# Reading a nanobody interface on a methionine--tRNA ligase

The starting design is a 117-residue nanobody modelled against methionine--tRNA ligase from Nocardia, possibly just one domain of the enzyme. All structures and binding effects here are computed, not observed in an experiment.

Target: MIEIDDFTKIDIRVGTVVECTEIAGSHSILRLTVDFGDGVSRTVLSGLKKLYSPADLLGYSFAFIVNLRPRVMMGQESQGMMLTIESDPPALLPVSPEIAPGSRLL

Starting nanobody: QVQLQESGGGLVQAGGSLRLSCAASGSISDIDVRGWYRQAPGKQRELVAVIRRGYTYYADSVKGRFTISRDNAKNTVYLQMDSLRPEDTAVYYCNARDAHWTGDRYWGQGTQVTVSS

Folding the sequences together gives this model.
């Protein structure tokens, strides 16, 4: 059980994928450049490659945790985490194109 | 219903150029994502290029040689293929996708591109 103060520490925003590239040597990780409507794009590394291609992500919007401590994966820094459905198979949580990048989730 | 018609394929010598076209018709108001795929004999279909709202993606094998573009007035996307190589030989398919991620995907019938050495 967590307290409301624990929840308020989490910053979840709508972001639009504006670039999606593959990382040499990785069979599982895609490098996303994500726009959150604040003029500063963030890099997010996500293990989506086995199931999804750049065509599935480019220009679409999803929910991201944006205040995680950055971590290095495959020699590149990840500045957030995409929220996905942990299912078999895994599924994405798309956000309608009408919703502005940077919109906060509660 | 959305229908996609590819054209512009053919036989060309290595180092040559071709321009593929993909015209879209039907209920196209929600079609936002357009792309090109190719399939060589005995291989799986692979993504070549995507365009959506000015965002583009190119497979590493074609970067710097191929350019995807879109003419919204004609509901047509193009693939300009320069510096063609024999390994570019394939049937090229255009693809269209809804602005909503969960929407439908549509495929053309394909156009053959053959690059001779």
């Amino acid at each position: 059980m967590i307290e409301i103060d624990d929840f308020t520490k989490i910053d979840i925003r709508v972001g639009t994928v504006v670039e999606c590239t593959e990382i040499a040597g990785s069979h599982s990780i895609l490098r996303l450049t994500v726009d959150f409507g604040d003029g500063v794009s963030r890099t997010v590394l996500s293990g989506l490659k086995k199931l999804y291609s750049p065509a599935d992500l480019l220009g679409y919007s999803f929910a991201f945790i944006v205040n995680l401590r950055p971590r290095v994966m495959m020699g590149q820094e990840s500045q957030g985490m995409m929220l996905t459905i942990e299912s078999d198979p895994p599924a994405l949580l798309p956000v309608s194109p009408e919703i502005a990048p940077g919109s906060r989730l509660l | 219903q959305v229908q996609l018609q590819e054209s512009g394929g053919g036989l060309v010598q290595a180092g040559g150029s071709l321009r593929l076209s993909c015209a879209a018709s039907g209920s196209i108001s929600d079609i936002d994502v357009r792309g090109w795929y190719r399939q060589a004999p005995g291989k799986q279909r692979e993504l070549v290029a995507v365009i959506r709202r000015g965002y583009t993606y190119y497979a590493d094998s074609v970067k710097g040689r191929f350019t995807i573009s879109r003419d919204n007035a004609k509901n047509t996307v193009y693939l300009q293929m320069d510096s063609l190589r024999p390994e570019d030989t394939a049937v090229y398919y255009c693809n269209a996708r809804d602005a909503h991620w969960t929407g439908d995907r549509y495929w053309g019938q394909g156009t053959q591109v053959t690059v001779s050495s």

Numbering runs sequentially along each chain, not by an antibody scheme. Target residues are always marked as such, and all others are the binder's.

The nanobody sits over a short helix, target P54, A55 and D56, and the stretch that follows it. Framework L47 rests on the helix. In CDR2, V50, Y55 and Y57 cover nonpolar surface at target V18, P54, A55 and L58, while R52 hydrogen-bonds to the backbone of target G59. V33 of CDR1 touches target Y60. In CDR3, R97 and R105 form salt bridges with target D56, and W101 lies against target Y52, Y60, F62, L92 and P94.

Each step changes the baseline, the best design so far, and is compared with it.

## Step 1: V33I

Q: Is complex formation predicted to be favored or disfavored by V33I?

A: Favored, so I33 enters the baseline. The larger CDR1 side chain actually loses valine's contact with target Y60, and D98 loses its backbone hydrogen bond to that residue. However, R34 and R53 gain hydrogen bonds to the backbone of target A55 and G59 respectively, and R52 reaches target L58. The benefit may come from a slight reseating of the loops.

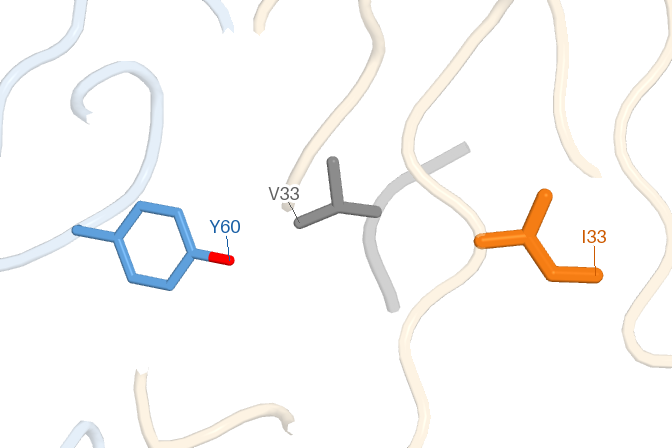
V33I beside target Y60, with the old side chain gray, the new one orange and target residues blue. Throughout, dashed lines are the polar contacts of just the one model drawn; the description keeps to bonds found in a majority of the models.

## Step 2: Y57I, R97K and W101F

Q: Would Y57I, R97K and W101F be expected to strengthen the binder's grip?

A: No, the predicted grip is far weaker, and the baseline stays. Y57 rests on target P54, R97 pairs with target D56, and W101 adds a hydrogen bond to the backbone of target D56, which phenylalanine's side chain cannot make. The variant has no reliable pose, and the blame cannot be divided.

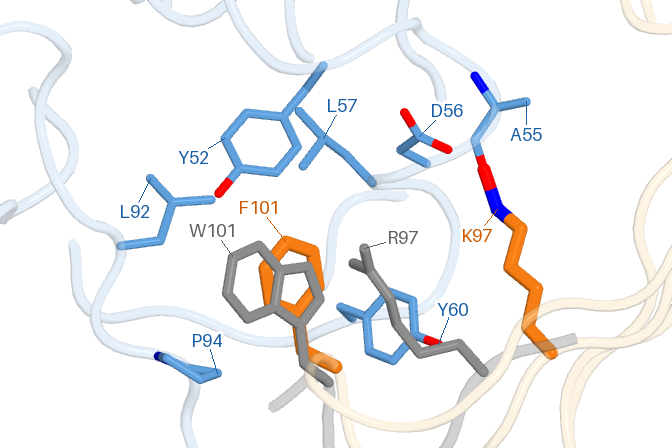
W101F and R97K near target D56, Y60, L92 and P94.

## Step 3: Y57D

Q: Does Y57D make a better or a worse binder in the model?

A: A much worse one, with no dependable placement. Aspartate replaces a broad CDR2 ring lying on target P54 with a short, charged group. Losing that nonpolar cover is a plausible cause.

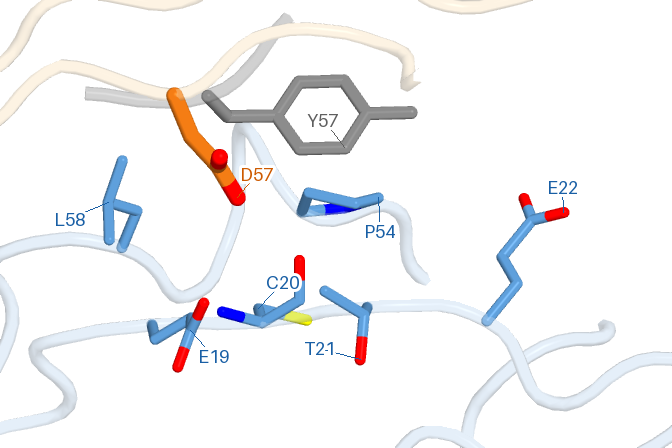
Y57D near target E22, P54 and L58.

## Step 4: R52K, W101H and T102L

Q: What's the predicted binding verdict on R52K, W101H and T102L?

A: Unfavorable: weaker binding. K52 keeps arginine's packing but drops the hydrogen bond to target G59, and H101 makes no lasting contact here. L102 covers target Y60, L92 and P94, where threonine only grazed the proline, but apparently this does not compensate.

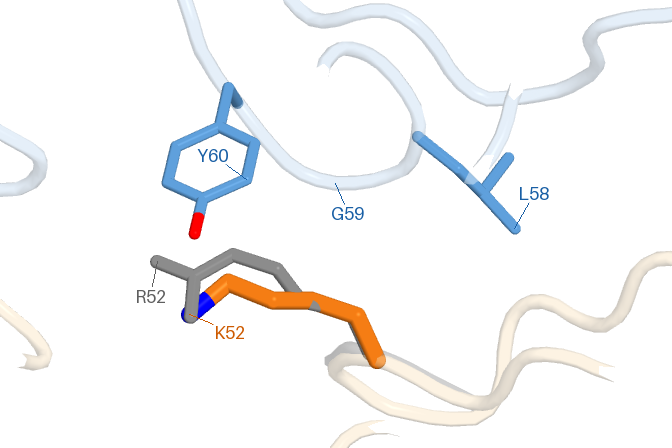
R52K beside target L58, G59 and Y60.

## Step 5: R52I, W101L and T102Y

Q: Might R52I, W101L and T102Y shift the predicted binding, and which way?

A: Toward much weaker binding. I52 and L101 keep much of the old packing, and Y102 reaches target L92. Yet neither isoleucine nor leucine has a side-chain donor, and the hydrogen bonds to the backbone of target G59 and D56 disappear. Nonpolar contact alone seems insufficient.

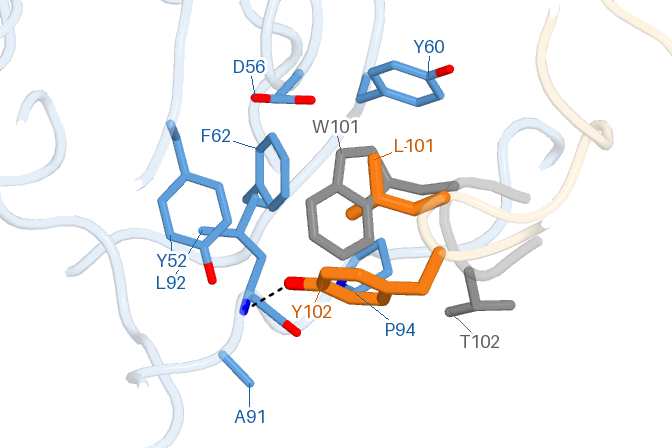
W101L and T102Y near target Y60, L92 and P94.

## Step 6: G54E

Q: Does the model favor or disfavor complex formation with G54E?

A: It disfavors it. Neither residue holds a contact with the target, but the contacts gained in step 1 vanish, while I33 and D98 engage target Y60 as those positions did at the start. Glycine may allow a CDR2 shape that glutamate does not.

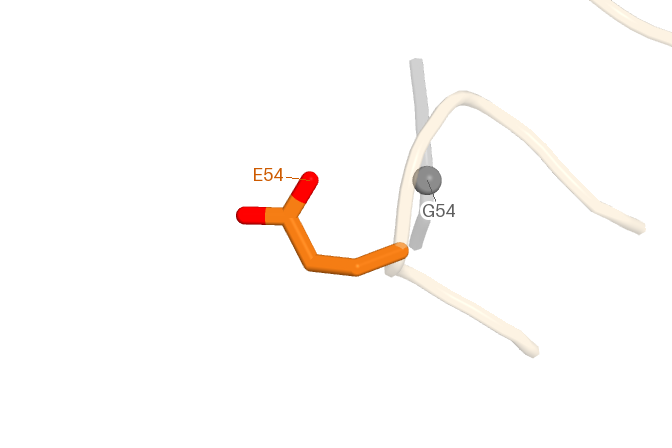
G54E, with no target residue close enough to be drawn.

## Step 7: R53K, Y55F and W101L

Q: Would R53K, Y55F and W101L tighten the modelled grip?

A: No, they loosen it greatly, leaving no trustworthy pose. The changes affect R53's hydrogen bond to target G59, Y55's packing on target V18 and L58, and W101's broad contact in CDR3. Even similar side chains can be costly together, though none is tested alone here.

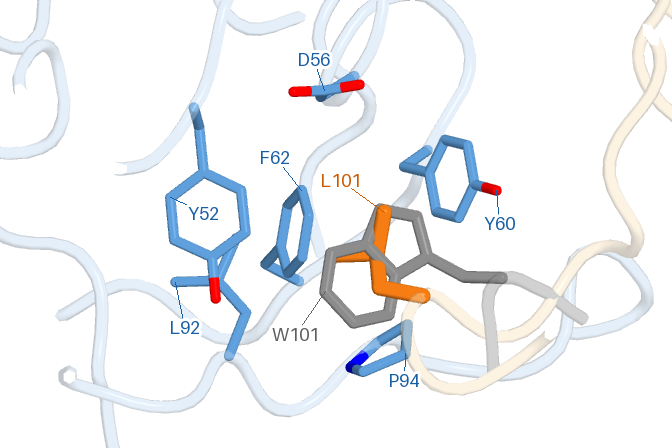
W101L near target Y52, D56, Y60, L92 and P94.

## Step 8: Y55F, Y57P and R105M

Q: Is the predicted binder better or worse with Y55F, Y57P and R105M?

A: Far worse, and it cannot be placed with confidence. Phenylalanine keeps the ring that covers target V18 and L58, but proline removes the one on target P54 and constrains the backbone. Methionine cannot form a salt bridge with target D56. Their separate effects are unknown.

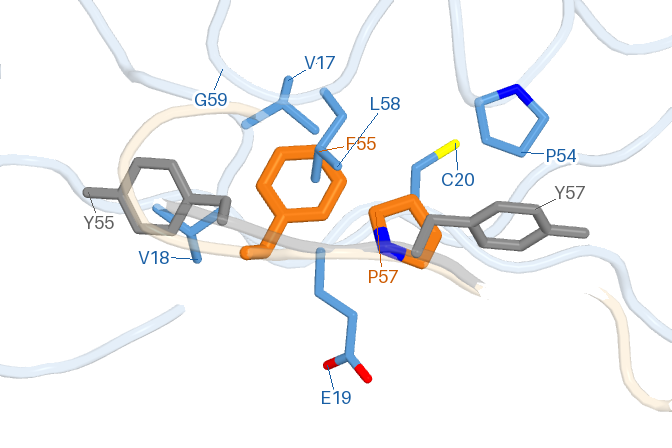
Y55F and Y57P near target V18, P54 and L58, with the variant laid onto the earlier design's pose.

## Step 9: Y57H

Q: What's the computed verdict on Y57H?

A: Strongly unfavorable, with no settled pose. Histidine is aromatic, but smaller and more polar than tyrosine. Simply offering a ring to target P54 does not appear to be enough.

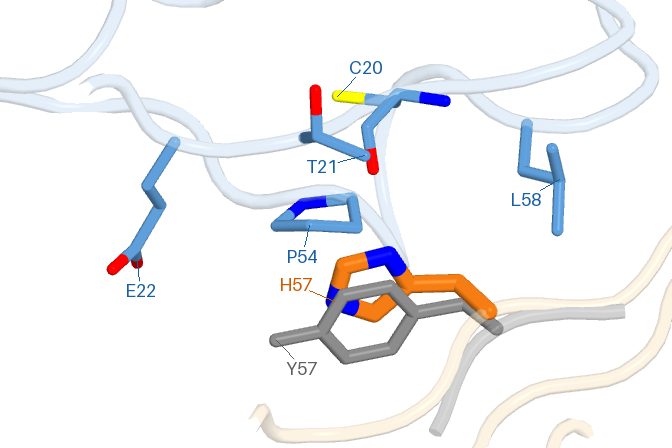
Y57H near target E22, P54 and L58.

## Step 10: R34M, R53G and Y57K

Q: Might R34M, R53G and Y57K leave the predicted binding weaker, stronger or equivalent?

A: Much weaker, without a credible pose. The changes remove the arginines that hydrogen-bond to target A55 and G59, along with the ring on target P54. Any of these losses could matter.

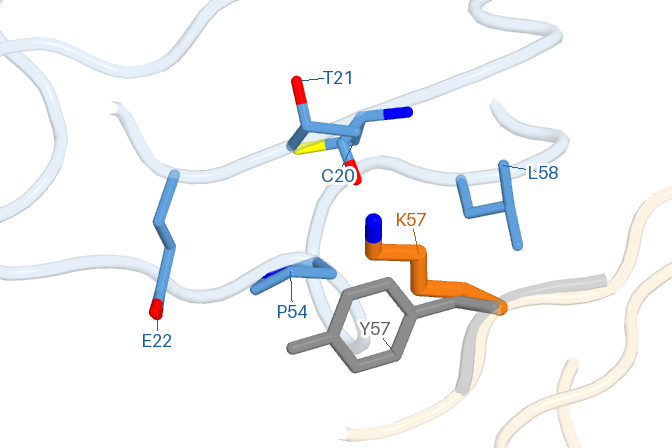
Y57K near target E22, P54 and L58, with the variant laid onto the earlier design's pose.

## Step 11: R105K

Q: Is the modelled complex favored or disfavored by R105K?

A: Favored, and K105 joins I33 in the baseline. Lysine keeps the positive charge and the salt bridge from CDR3 to target D56. The contacts are unchanged, so they do not explain the gain.

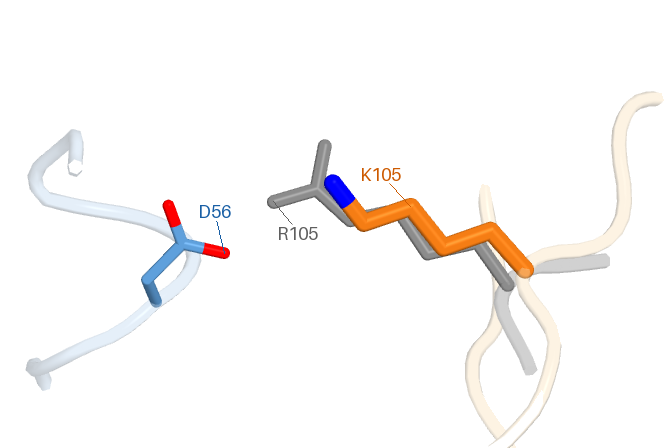
R105K beside target D56.

## Step 12: Y57K

Q: Would Y57K alone strengthen the predicted grip?

A: No, it weakens it greatly, and no reliable pose emerges. Acidic target E22 is nearby, but a flexible, positive side chain seems no substitute for tyrosine on target P54. Both charges have now fared badly at this position.

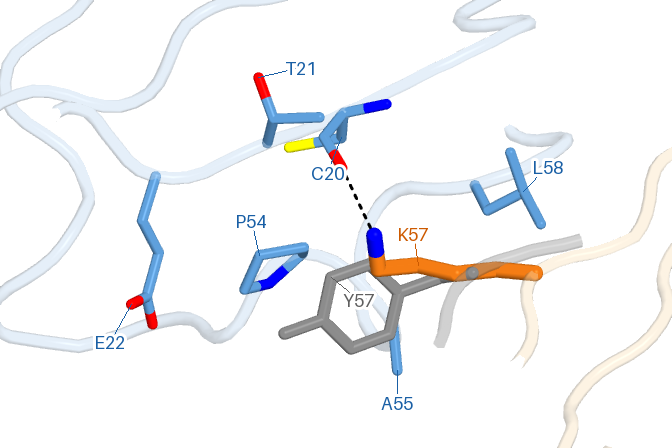
Y57K near target E22, P54, A55 and L58.

## Step 13: R52I, R97G and W101Q

Q: Do R52I, R97G and W101Q give a better or a worse binder, as computed?

A: A worse one. I52 retains only the contact with target Y60, G97 gives up the salt bridge with target D56, and Q101 merely brushes target Y60 and P94. R34 also loses its hydrogen bond to target A55. R53 now leans on target Y60, probably too little to offset these losses.

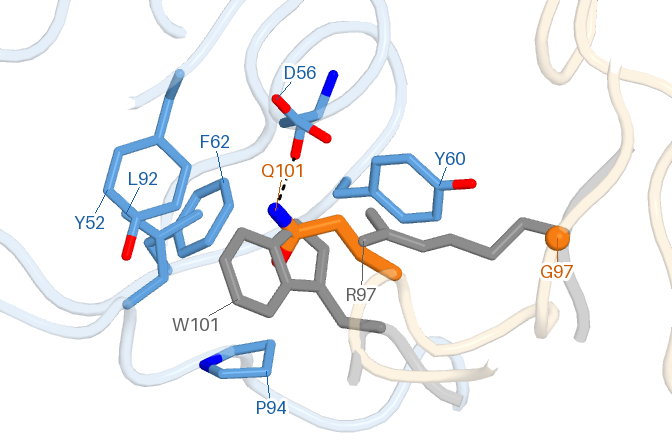
W101Q and R97G near target D56, Y60 and P94.

## Step 14: I33V

Q: What's the predicted verdict on I33V?

A: Strongly unfavorable, with no convincing pose. I33 has no regular target contact to lose, and the starting design does dock with valine, so contacts do not explain the size of the drop. Together with step 1, this suggests an indirect role for isoleucine, perhaps in supporting the loops.

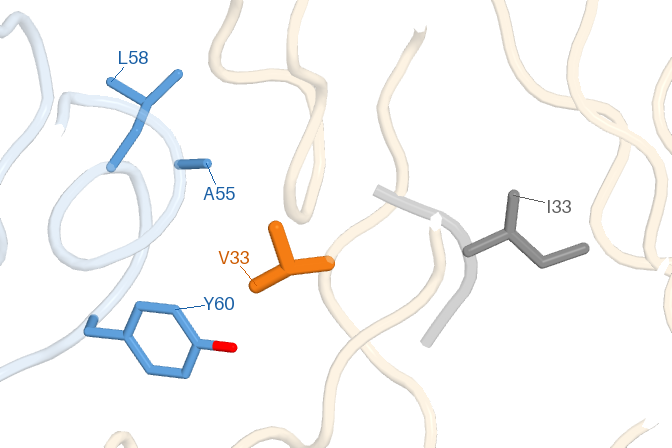
I33V near target A55, L58 and Y60, with the variant laid onto the earlier design's pose.

## Step 15: V50A

Q: Might V50A make the modelled binding any weaker or stronger?

A: It is about equivalent, so the baseline keeps valine. Alanine in this CDR2 position still touches target A55 but no longer reaches target L58. That extra reach seems dispensable.

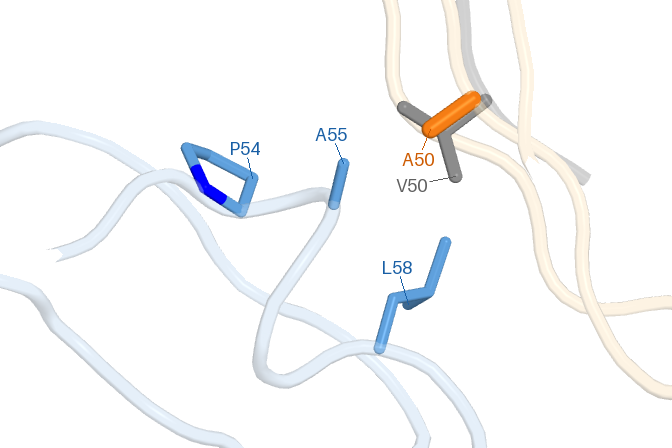
V50A near target P54, A55 and L58.

## Step 16: R52Y, R53H and Y55W

Q: Is predicted complex formation favored or disfavored by R52Y, R53H and Y55W?

A: Heavily disfavored. W55 covers the same target residues as tyrosine, but both arginine hydrogen bonds to target G59 go, and the new rings at 52 and 53 touch target P97. L47 and Y57 leave target P54, and W101 loses its bond to target D56. Despite new contacts from D32, Y37 and Y57, the binder appears to shift into a poorer seat.

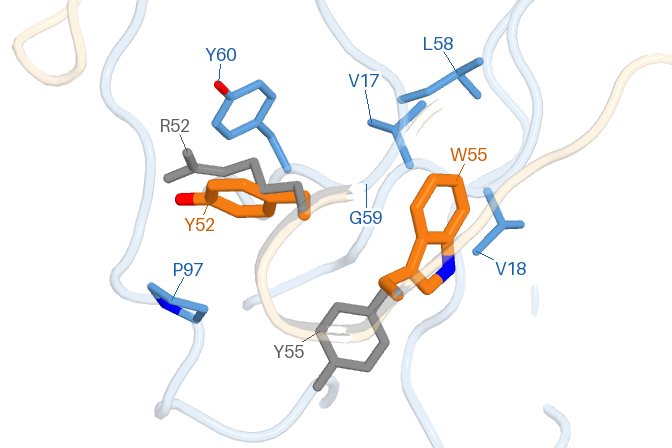
Y55W and R52Y near target V18, G59, Y60 and P97, with the old binder laid onto the new pose.

## Step 17: T56L

Q: Would T56L be expected to strengthen the grip?

A: No, predicted binding stays roughly where it is, and the change is not kept. Threonine and leucine both only skim target L58, so added nonpolar bulk here seems to find little to cover.

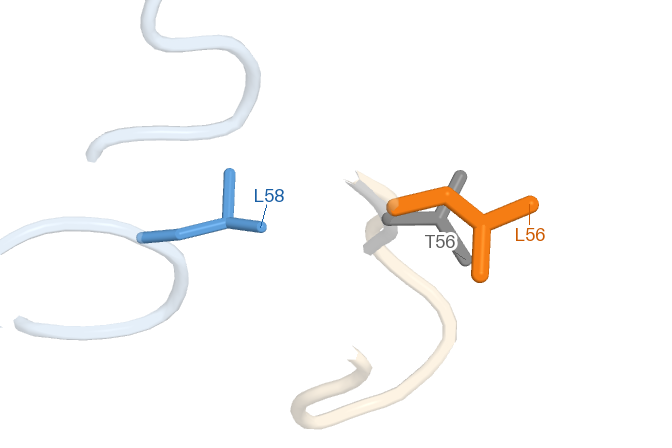
T56L beside target L58.

## Step 18: V50A, W101H and K105L

Q: Do V50A, W101H and K105L make a better or a worse binder in the model?

A: A better one, and all three enter the baseline. A50 stays on target A55. Unlike in step 4, H101 keeps the hydrogen bond to the backbone of target D56 and packs on target Y60 and P94, though it covers less than tryptophan. L105 gives up its position's salt bridge, and R52 leaves target L58.

These losses do not explain the gain. V50A alone is neutral in step 15, which hints at the other changes or the combination, but none can take the credit.

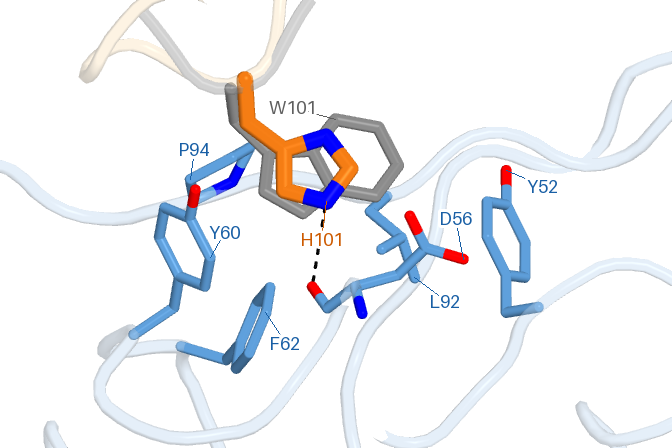
W101H near target D56, Y60 and P94.

## Step 19: R52L

Q: What's the modelled binding verdict on R52L?

A: Strongly unfavorable, with no dependable pose. Arginine lies along target G59 and Y60 and hydrogen-bonds to the glycine's backbone, which leucine's side chain cannot do. Since lysine, isoleucine and tyrosine also lose that bond in their combinations, arginine's reach and donor geometry probably matter.

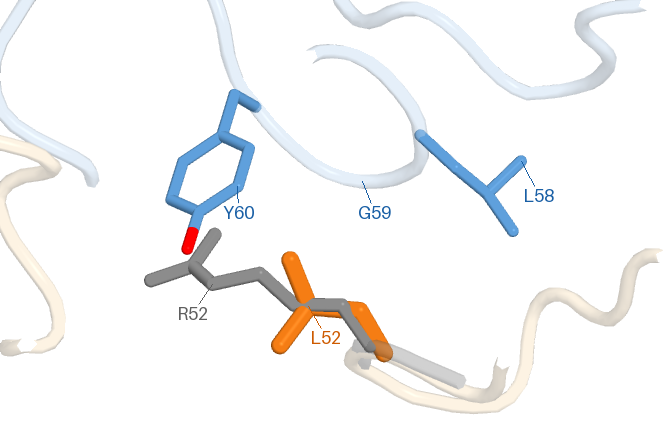
R52L beside target L58, G59 and Y60.

## The final design

The best design comes from step 18 and differs from the start by V33I, V50A, W101H and R105L. It is predicted to bind far better than the start, with moderate confidence in the interface.

Final nanobody: QVQLQESGGGLVQAGGSLRLSCAASGSISDIDIRGWYRQAPGKQRELVAAIRRGYTYYADSVKGRFTISRDNAKNTVYLQMDSLRPEDTAVYYCNARDAHHTGDLYWGQGTQVTVSS

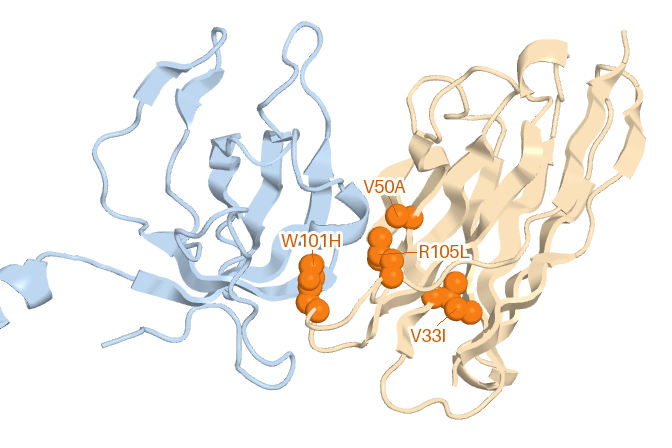
The final complex, with the target pale blue, the binder pale orange and side chains that differ from the start as orange spheres.

## What this target wants

The predictions favor nonpolar cover over the target's helix and its neighbors: L47 on target P54 and A55, a small residue at 50 on target A55, Y55 on target V18 and L58, and especially Y57 on target P54.

They also favor well-placed polar groups. R52 hydrogen-bonds to the backbone of target G59, R34 and R97 form salt bridges with target D56 in the final model, and framework Y37 bonds to target S53. Position 101 suits a ring with a hydrogen-bond donor, tryptophan or histidine in the right context, which can meet the backbone of target D56 while resting on target Y60 and P94. Position 105 need not be charged in the final combination.

The predictions argue against replacing R52 or Y57, or loading CDR2 with several new rings at once. They also prefer isoleucine to valine at 33 and glycine to glutamate at 54, although neither preferred residue holds a steady contact with the target.